Mutating a minibinder against (d)CMP kinase

The target is (d)CMP kinase from Bacteria candidate phyla.

Target sequence: MNDQMVLVVGGPGGSGSSTIAKRLAKYFNIKRIYGGEYFRKEAKSRGFDSLEAFYKRAKEEDIKKIDQRVDNHFRDLAKKGGVLIESKIFSGIATKEKISCTSKIWITASLDVRVERVLGKEKIRGFLRKWFRRREIINDLTKRYEYDKERYHDLYGIDYDSPNKYNDLVIDSSHQVPDETFSLIINFLNNGKGEE

Starting binder sequence: MTEEEKKEIIIGSIDDFLEFLETGEVPANYSEEDFYKRNKPLVERPVEERPNAIAYFRSLRERLENGEMTPEEFYDILGKDQ

Structure prediction before any mutation:
Amino acid sequence: MNDQMVLVVGGPGGSGSSTIAKRLAKYFNIKRIYGGEYFRKEAKSRGFDSLEAFYKRAKEEDIKKIDQRVDNHFRDLAKKGGVLIESKIFSGIATKEKISCTSKIWITASLDVRVERVLGKEKIRGFLRKWFRRREIINDLTKRYEYDKERYHDLYGIDYDSPNKYNDLVIDSSHQVPDETFSLIINFLNNGKGEE
Amino acid sequence: MTEEEKKEIIIGSIDDFLEFLETGEVPANYSEEDFYKRNKPLVERPVEERPNAIAYFRSLRERLENGEMTPEEFYDILGKDQ
Repeated sequence: MNDQMVLVVGGPGGSGSSTIAKRLAKYFNIKRIYGGEYFRKEAKSRGFDSLEAFYKRAKEEDIKKIDQRVDNHFRDLAKKGGVLIESKIFSGIATKEKISCTSKIWITASLDVRVERVLGKEKIRGFLRKWFRRREIINDLTKRYEYDKERYHDLYGIDYDSPNKYNDLVIDSSHQVPDETFSLIINFLNNGKGEE
Repeated sequence: MTEEEKKEIIIGSIDDFLEFLETGEVPANYSEEDFYKRNKPLVERPVEERPNAIAYFRSLRERLENGEMTPEEFYDILGKDQ
């Protein structure tokens, strides 16, 4: 029974981590909890209809409070088990606070690959539209990464550039298809769960 | 992203596009291999068509800078001109 399993999966935007998280949760028959969804629910309860509106207008203190409430919810879920927590930062929190997890997994890829994956998902028709859209995506992913890096350092003292410090497995998926990445993770979990 | 930030990014992309059309050289921020792989419709176009393409994108660039065109209108025109 996987009712005690706690998996933490994260990665920068465009790395494929959400696809893998969904497959892992289905494979182990556990519930996937996505941090962005909970963050969005908290922002809505404060009167913001979208994350975009929230980040533009909310005070830094309010953003910090919501981050902490979402992360407290993750702490409670990790105690109960039977969950996959998809979060860019919970592996860092769990490491610093010594919260027991089955495995903490980080899935990354080069910026270039992450850009192409995001662009591919948008299913844009036409070479010219793709050419111009690509640069917008580079800007979006770069700005979001730096924002997250600064935010998580300020909140929790996490070194966002060093995922090896906080994860049992770090996979560079730049040259892999999702099936390969998924198989590597399953093999890791079957043979050595981060030596915990 | 604001409309002004989006416009600046688009103009920068036009400038990279124009640099290739005007010089025949891959812009400095791109690897030559990746540029050719991703931009075959551009690089395979006959060289004699470049003056018209240059004039076209310079006109679009000017309209964006002057506020005569929004980013959304820009993408719409590209879809029709493809």

All structures here are computed rather than measured, as is every judgment of whether a mutation helps, harms or leaves binding alone.

Trial 1 makes the mutation F74L in the binder's fourth helix, and predicted affinity falls sharply. In the parent sequence, F74 rests against the target's F132. With leucine, the complex cannot be modelled reliably, so there are no new contacts to inspect. Leucine is still hydrophobic, which suggests that the size or flat shape of the ring matters here.

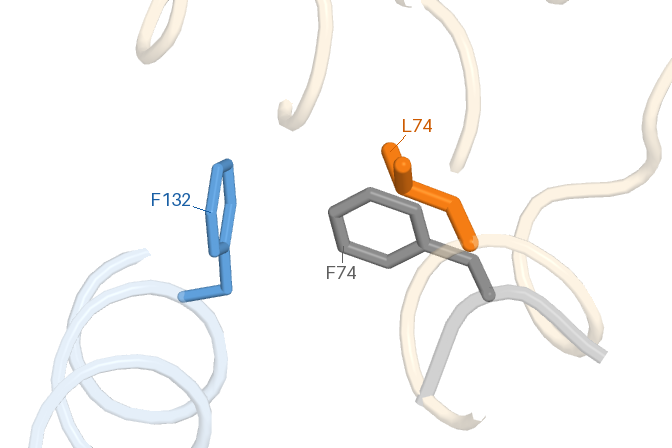
F74L beside the target's F132, with the old side chain in gray, the new one in orange and target residues in blue. Throughout, dashed lines are the polar contacts of just the one model drawn; the text counts only contacts that most of the models share.

Trial 2 pairs F74Y with L78F and is predicted to weaken binding greatly. The binder's L78, a helical turn beyond F74, lies against target residues L128, R129 and F132. The variant has no dependable binding mode. An added hydroxyl at 74 or a bulkier side chain at 78 could disturb the fit around F132, but their effects cannot be separated.

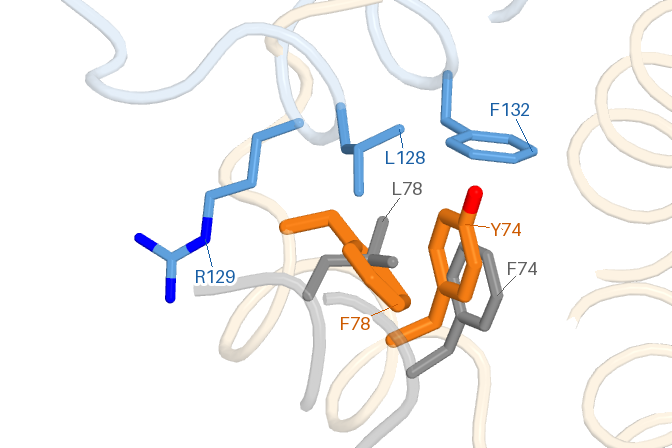
F74Y and L78F laid onto the parent's pose, with target residues L128, R129 and F132.

Trial 3 introduces Y30E in the loop after the binder's first helix. Predicted affinity rises, and the variant becomes the parent sequence. Y30 leans on the target's W131, whereas E30 only grazes the target's R135. Elsewhere, the binder's F17 trades contact with F127 for F132, and its R38 meets the target's R134. An acidic residue may suit this arginine-rich surface, though so faint a direct contact does not explain the gain well.

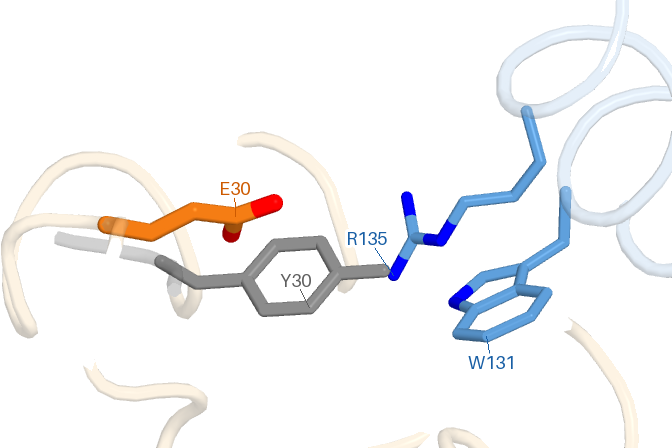
Y30E with the target's W131 and R135.

Trial 4 tests N39L in the second helix, which is predicted to strengthen binding and is carried forward. N39 touches the target's F127 and hydrogen-bonds to W131; leucine gives up that bond and packs against both rings. A nonpolar side chain plausibly fits these aromatic neighbors better. W131 still finds a hydrogen-bond partner, now the binder's E30, while the binder's S13 bonds to R135 and its I10 reaches E136. These shifts may contribute too, although the binder's F17 and F57 lose contact with F132 and L128, respectively.

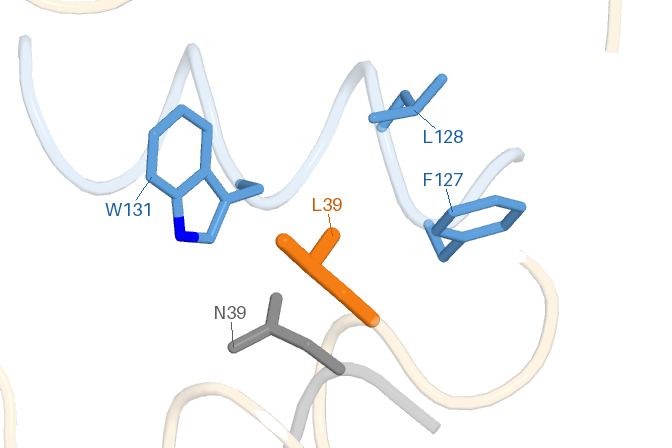
N39L with target residues F127, L128 and W131, the old binder laid onto the new pose.

With L78D in trial 5, predicted affinity drops steeply. The leucine that covers the target's L128, R129 and F132 becomes a short, charged residue, and no reliable complex emerges. Aspartate might seem a partner for R129, but the likely cost of putting a carboxylate against the hydrophobic L128 and F132 appears to dominate.

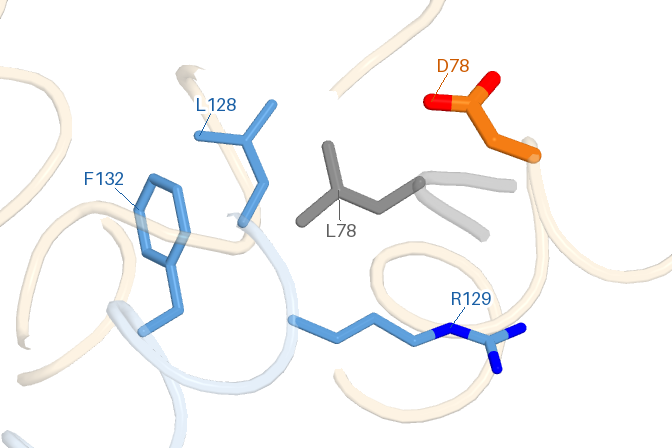
L78D laid onto the parent's pose, with the target's L128, R129 and F132.

Trial 6, L39V, is predicted to weaken binding severely. Valine keeps the contact with the target's F127 but no longer reaches W131, and the binder's R38 settles against F127. Hydrophobicity alone is evidently not enough at 39. Valine is shorter than leucine, and its branch next to the backbone is less comfortable in a helix; either could matter.

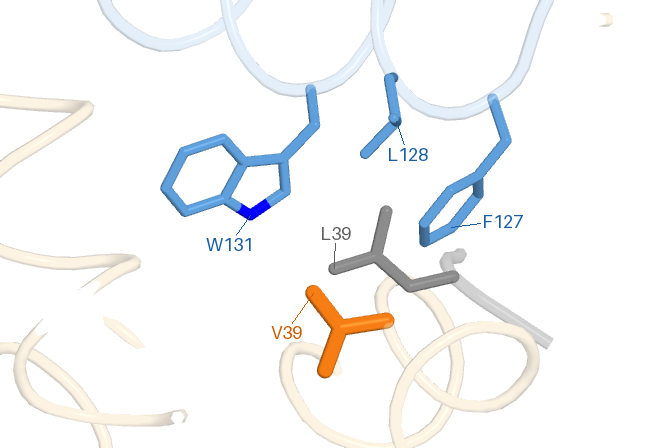
L39V with target residues F127, L128 and W131.

Trial 7 places K6I in the first helix, and the result is a large fall in predicted affinity. The binder's K6 lies along the target's E136, while the isoleucine variant cannot be placed on the target with any certainty. A long, positively charged side chain probably suits this acidic neighbor better than a branched hydrocarbon does.

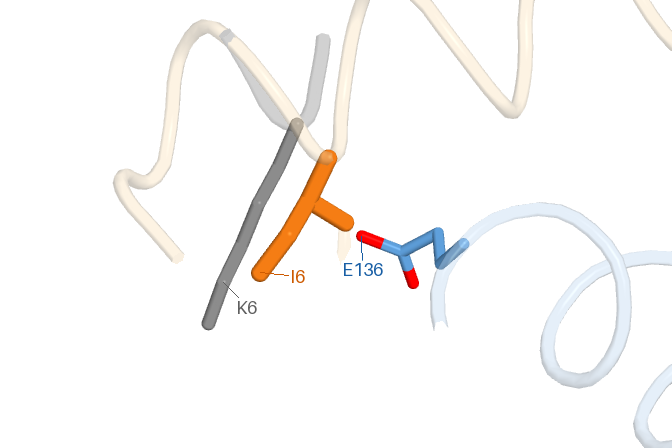
K6I laid onto the parent's pose beside the target's E136.

In trial 8, D16A, also in the first helix, lowers predicted affinity. D16 forms a salt bridge with the target's R135, and alanine merely brushes R135 and W131. The binder's L39 also slips off W131, and its R38 loses both a salt bridge to E116 and contact with R134, moving against F127. Removal of the charge pair at 16 is the most direct explanation.

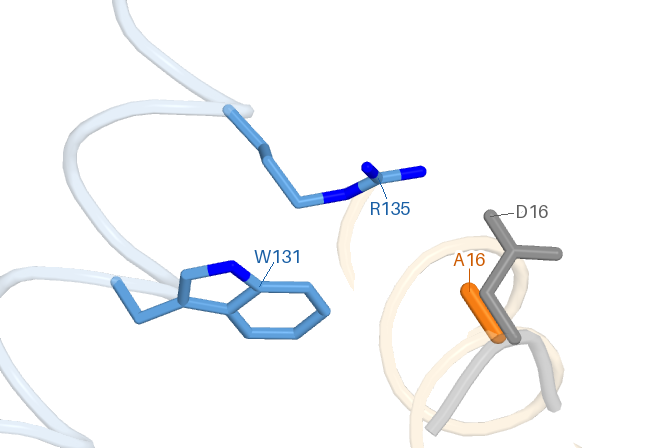
D16A with the target's W131 and R135.

Trial 9 tries D16W, which is likewise predicted to weaken binding. The new tryptophan lies against the target's W131, but the salt bridge to R135 is gone. So are the binder's S13 contact with R135, its E30 hydrogen bond to W131 and its R38 bridge to E116. Since a small and a large uncharged residue both fare worse, aspartate's charge seems to be what this position contributes.

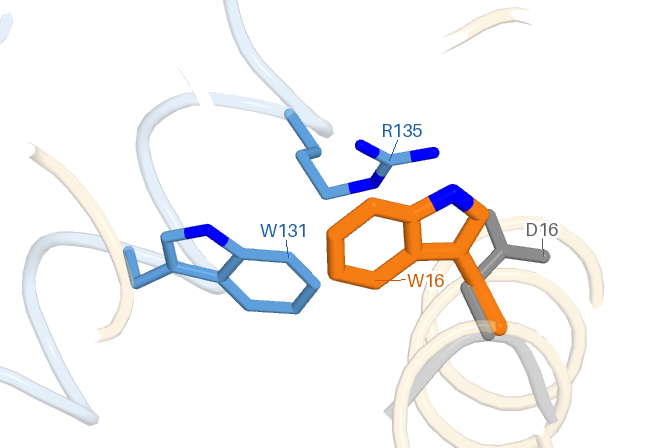
D16W with the target's W131 and R135.

Trial 10 combines K6R and F17L in the first helix. Predicted affinity rises, and both mutations enter the parent sequence. R6 keeps the lysine's contact with the target's E136 and adds a salt bridge to it, despite coming close to the like-charged R133. At 17, phenylalanine touches the target's L128 and W131, while leucine sits against W131 and F132. The binder's I10 also gains F132. Better charge pairing, closer packing around F132, or both could be responsible; neither mutation is tested alone. The binder's R38 loses its bridge to E116 here too, so that bridge appears dispensable.

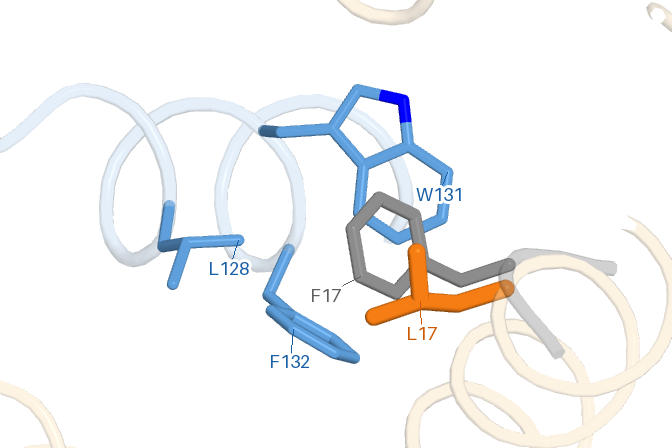
F17L with target residues L128, W131 and F132.

Trial 11 makes E32A and R38Y, and predicted affinity is essentially unchanged, so the parent sequence stays. In the parent, the binder's loop residue E32 packs against and hydrogen-bonds to the target's W131 and forms a salt bridge with R135. Alanine holds no lasting contact. In the second helix, Y38 leaves the target's F127 to hydrogen-bond with E116 and lie against L119, K130 and R134. The binder's D34 gains a bridge to R134 but nears the like-charged D112, and its F35 gains a backbone hydrogen bond to W131. Its I10 and L39 lose F132 and F127, respectively. Gains and losses may cancel, or neither position may matter much.

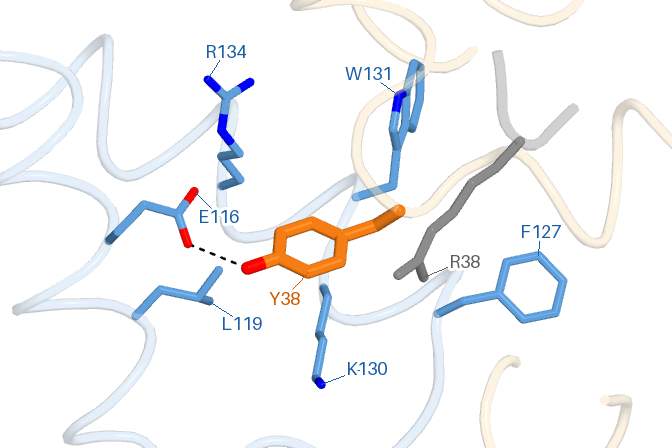
R38Y with target residues E116, L119, F127, K130, W131 and R134, the old binder laid onto the new pose.

Trial 12, Q82W at the binder's C-terminus, leaves predicted binding about where it was and is not kept. Glutamine hardly reaches the target's L128, whereas tryptophan rests on both F127 and L128; the binder's I10 meanwhile loses F132. A chain end is often mobile, which may be why the extra hydrophobic contact brings no clear benefit.

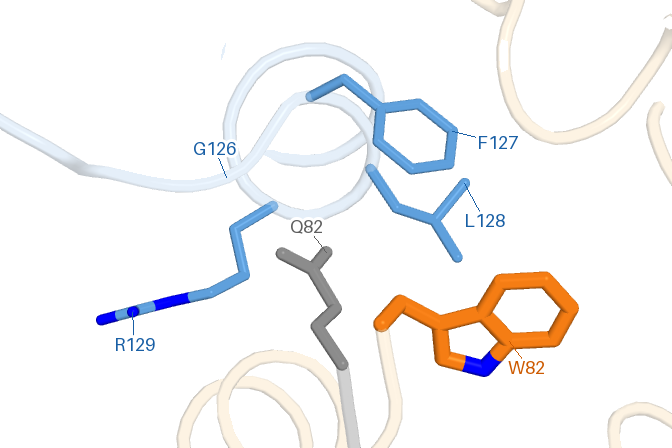
Q82W with target residues G126, F127, L128 and R129.

Trial 13 introduces F74H, and predicted affinity falls a long way. The parent's F74 contacts the target's F132, but histidine yields no trustworthy model of the complex. It keeps a flat ring, though a smaller and more polar one, so aromatic character alone does not seem to suffice.

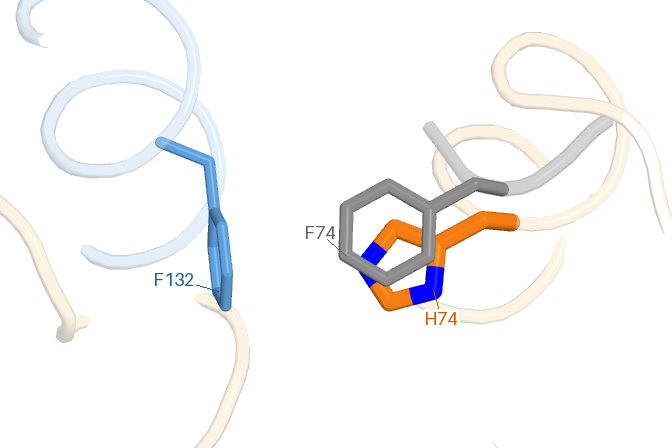
F74H laid onto the parent's pose beside the target's F132.

Trial 14 tests R38Q, which is predicted to preserve binding without improving it, and the parent sequence stands. Glutamine exchanges the arginine's contact with the target's F127 for W131 and R134, and the binder's D16 loses some packing against R135. The positive charge at 38 appears unnecessary.

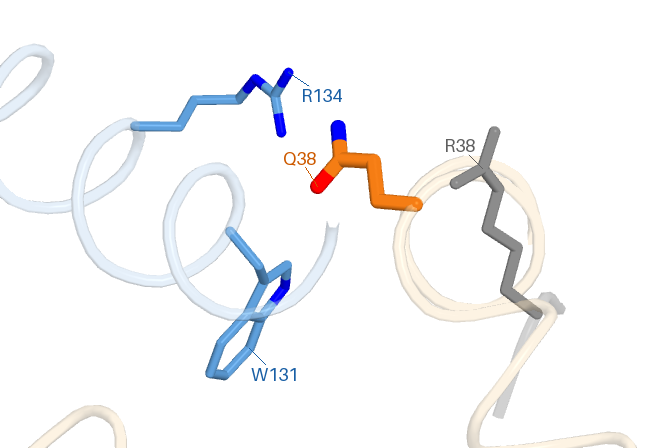
R38Q with the target's W131 and R134, the old binder laid onto the new pose.

Trial 15 repeats F74L on the current parent sequence and is again predicted to weaken binding greatly. As in trial 1, replacing the ring that meets the target's F132 leaves no reliable complex, so the intervening mutations do not compensate. Phenylalanine seems to supply a combination of size, shape and hydrophobicity that leucine and histidine lack, either for touching F132 or for holding the binder's own helices in place.

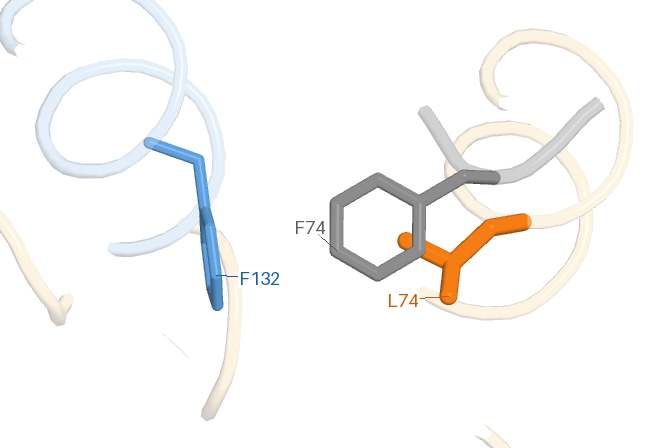
F74L laid onto the current parent's pose beside the target's F132.

Trial 16 brings S13A together with L17Y, and predicted affinity falls. Alanine retains the serine's contacts with the target's W131 and F132 and adds R135. Tyrosine keeps W131 but loses the leucine's contact with F132. The binder's I9 gains R135 and its L42 gains L128, but its I10, D16 and F35 lose packing on F132, R135 and W131, respectively. The bulkier, more polar tyrosine may loosen the fit around the two target rings, although S13A cannot be ruled out as a cause.

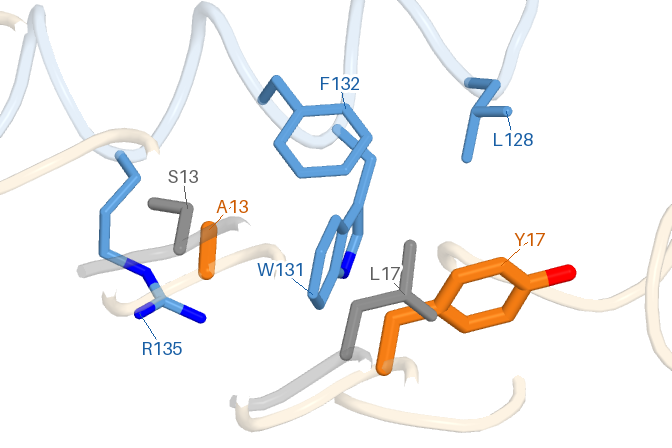
S13A and L17Y with target residues L128, W131, F132 and R135.

In trial 17, R38H makes no appreciable difference to predicted affinity and is not adopted. Histidine touches the target's R134 instead of F127. Together with the glutamine result, this suggests that position 38 can change partners at little cost.

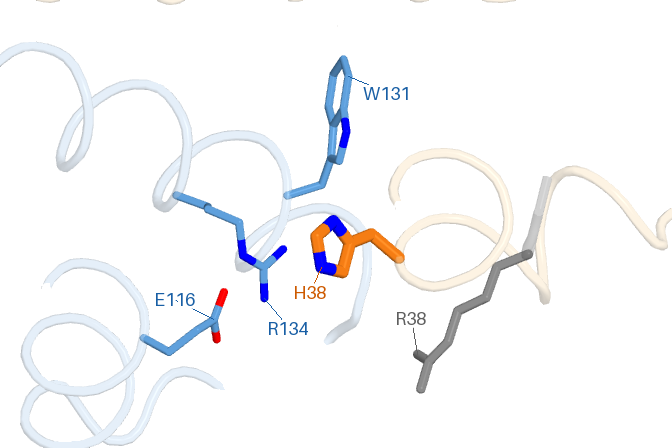
R38H with target residues E116, W131 and R134, the old binder laid onto the new pose.

The best design overall is the parent sequence established in trial 10, carrying K6R, F17L, Y30E and N39L. It is predicted to bind far more strongly than the starting binder, and its interface is modelled with confidence.

Final binder sequence: MTEEERKEIIIGSIDDLLEFLETGEVPANESEEDFYKRLKPLVERPVEERPNAIAYFRSLRERLENGEMTPEEFYDILGKDQ

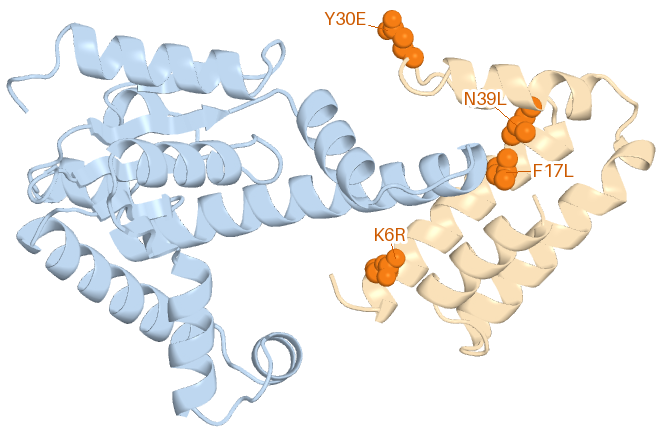
The whole final complex, with the target in pale blue, the binder in pale orange and the side chains that differ from the start as orange spheres.

The predictions favor a binder that wraps the target's F127, L128, W131 and F132 in closely fitted, mostly hydrophobic side chains. F132 is central, surrounded by the binder's I10, S13, I14, L17, F57, F74, Y75 and L78, while the binder's F35 spans F127, L128 and W131. Among the residues tried, phenylalanine is preferred at binder position 74 and leucine at 39 and 78. Leucine at 17 is also favored, though it is only tested alongside other changes.

Around this patch, the predictions favor complementary charges: aspartate at binder position 16 for the target's R135, and a long basic residue at 6 for its E136. The binder's E32 also pairs with R135, and its Y75 hydrogen-bonds to E136 and the target backbone, but neither is mutated on its own. Glutamate is preferred to tyrosine at 30, although it keeps no steady contact in the final model. Positions 38 and 82 tolerate the changes tried without a predicted gain. The changes to avoid are leucine or histidine at 74, a negative charge at 78, valine at 39 and removal of the charge at 6 or 16, along with the pairs F74Y with L78F and S13A with L17Y.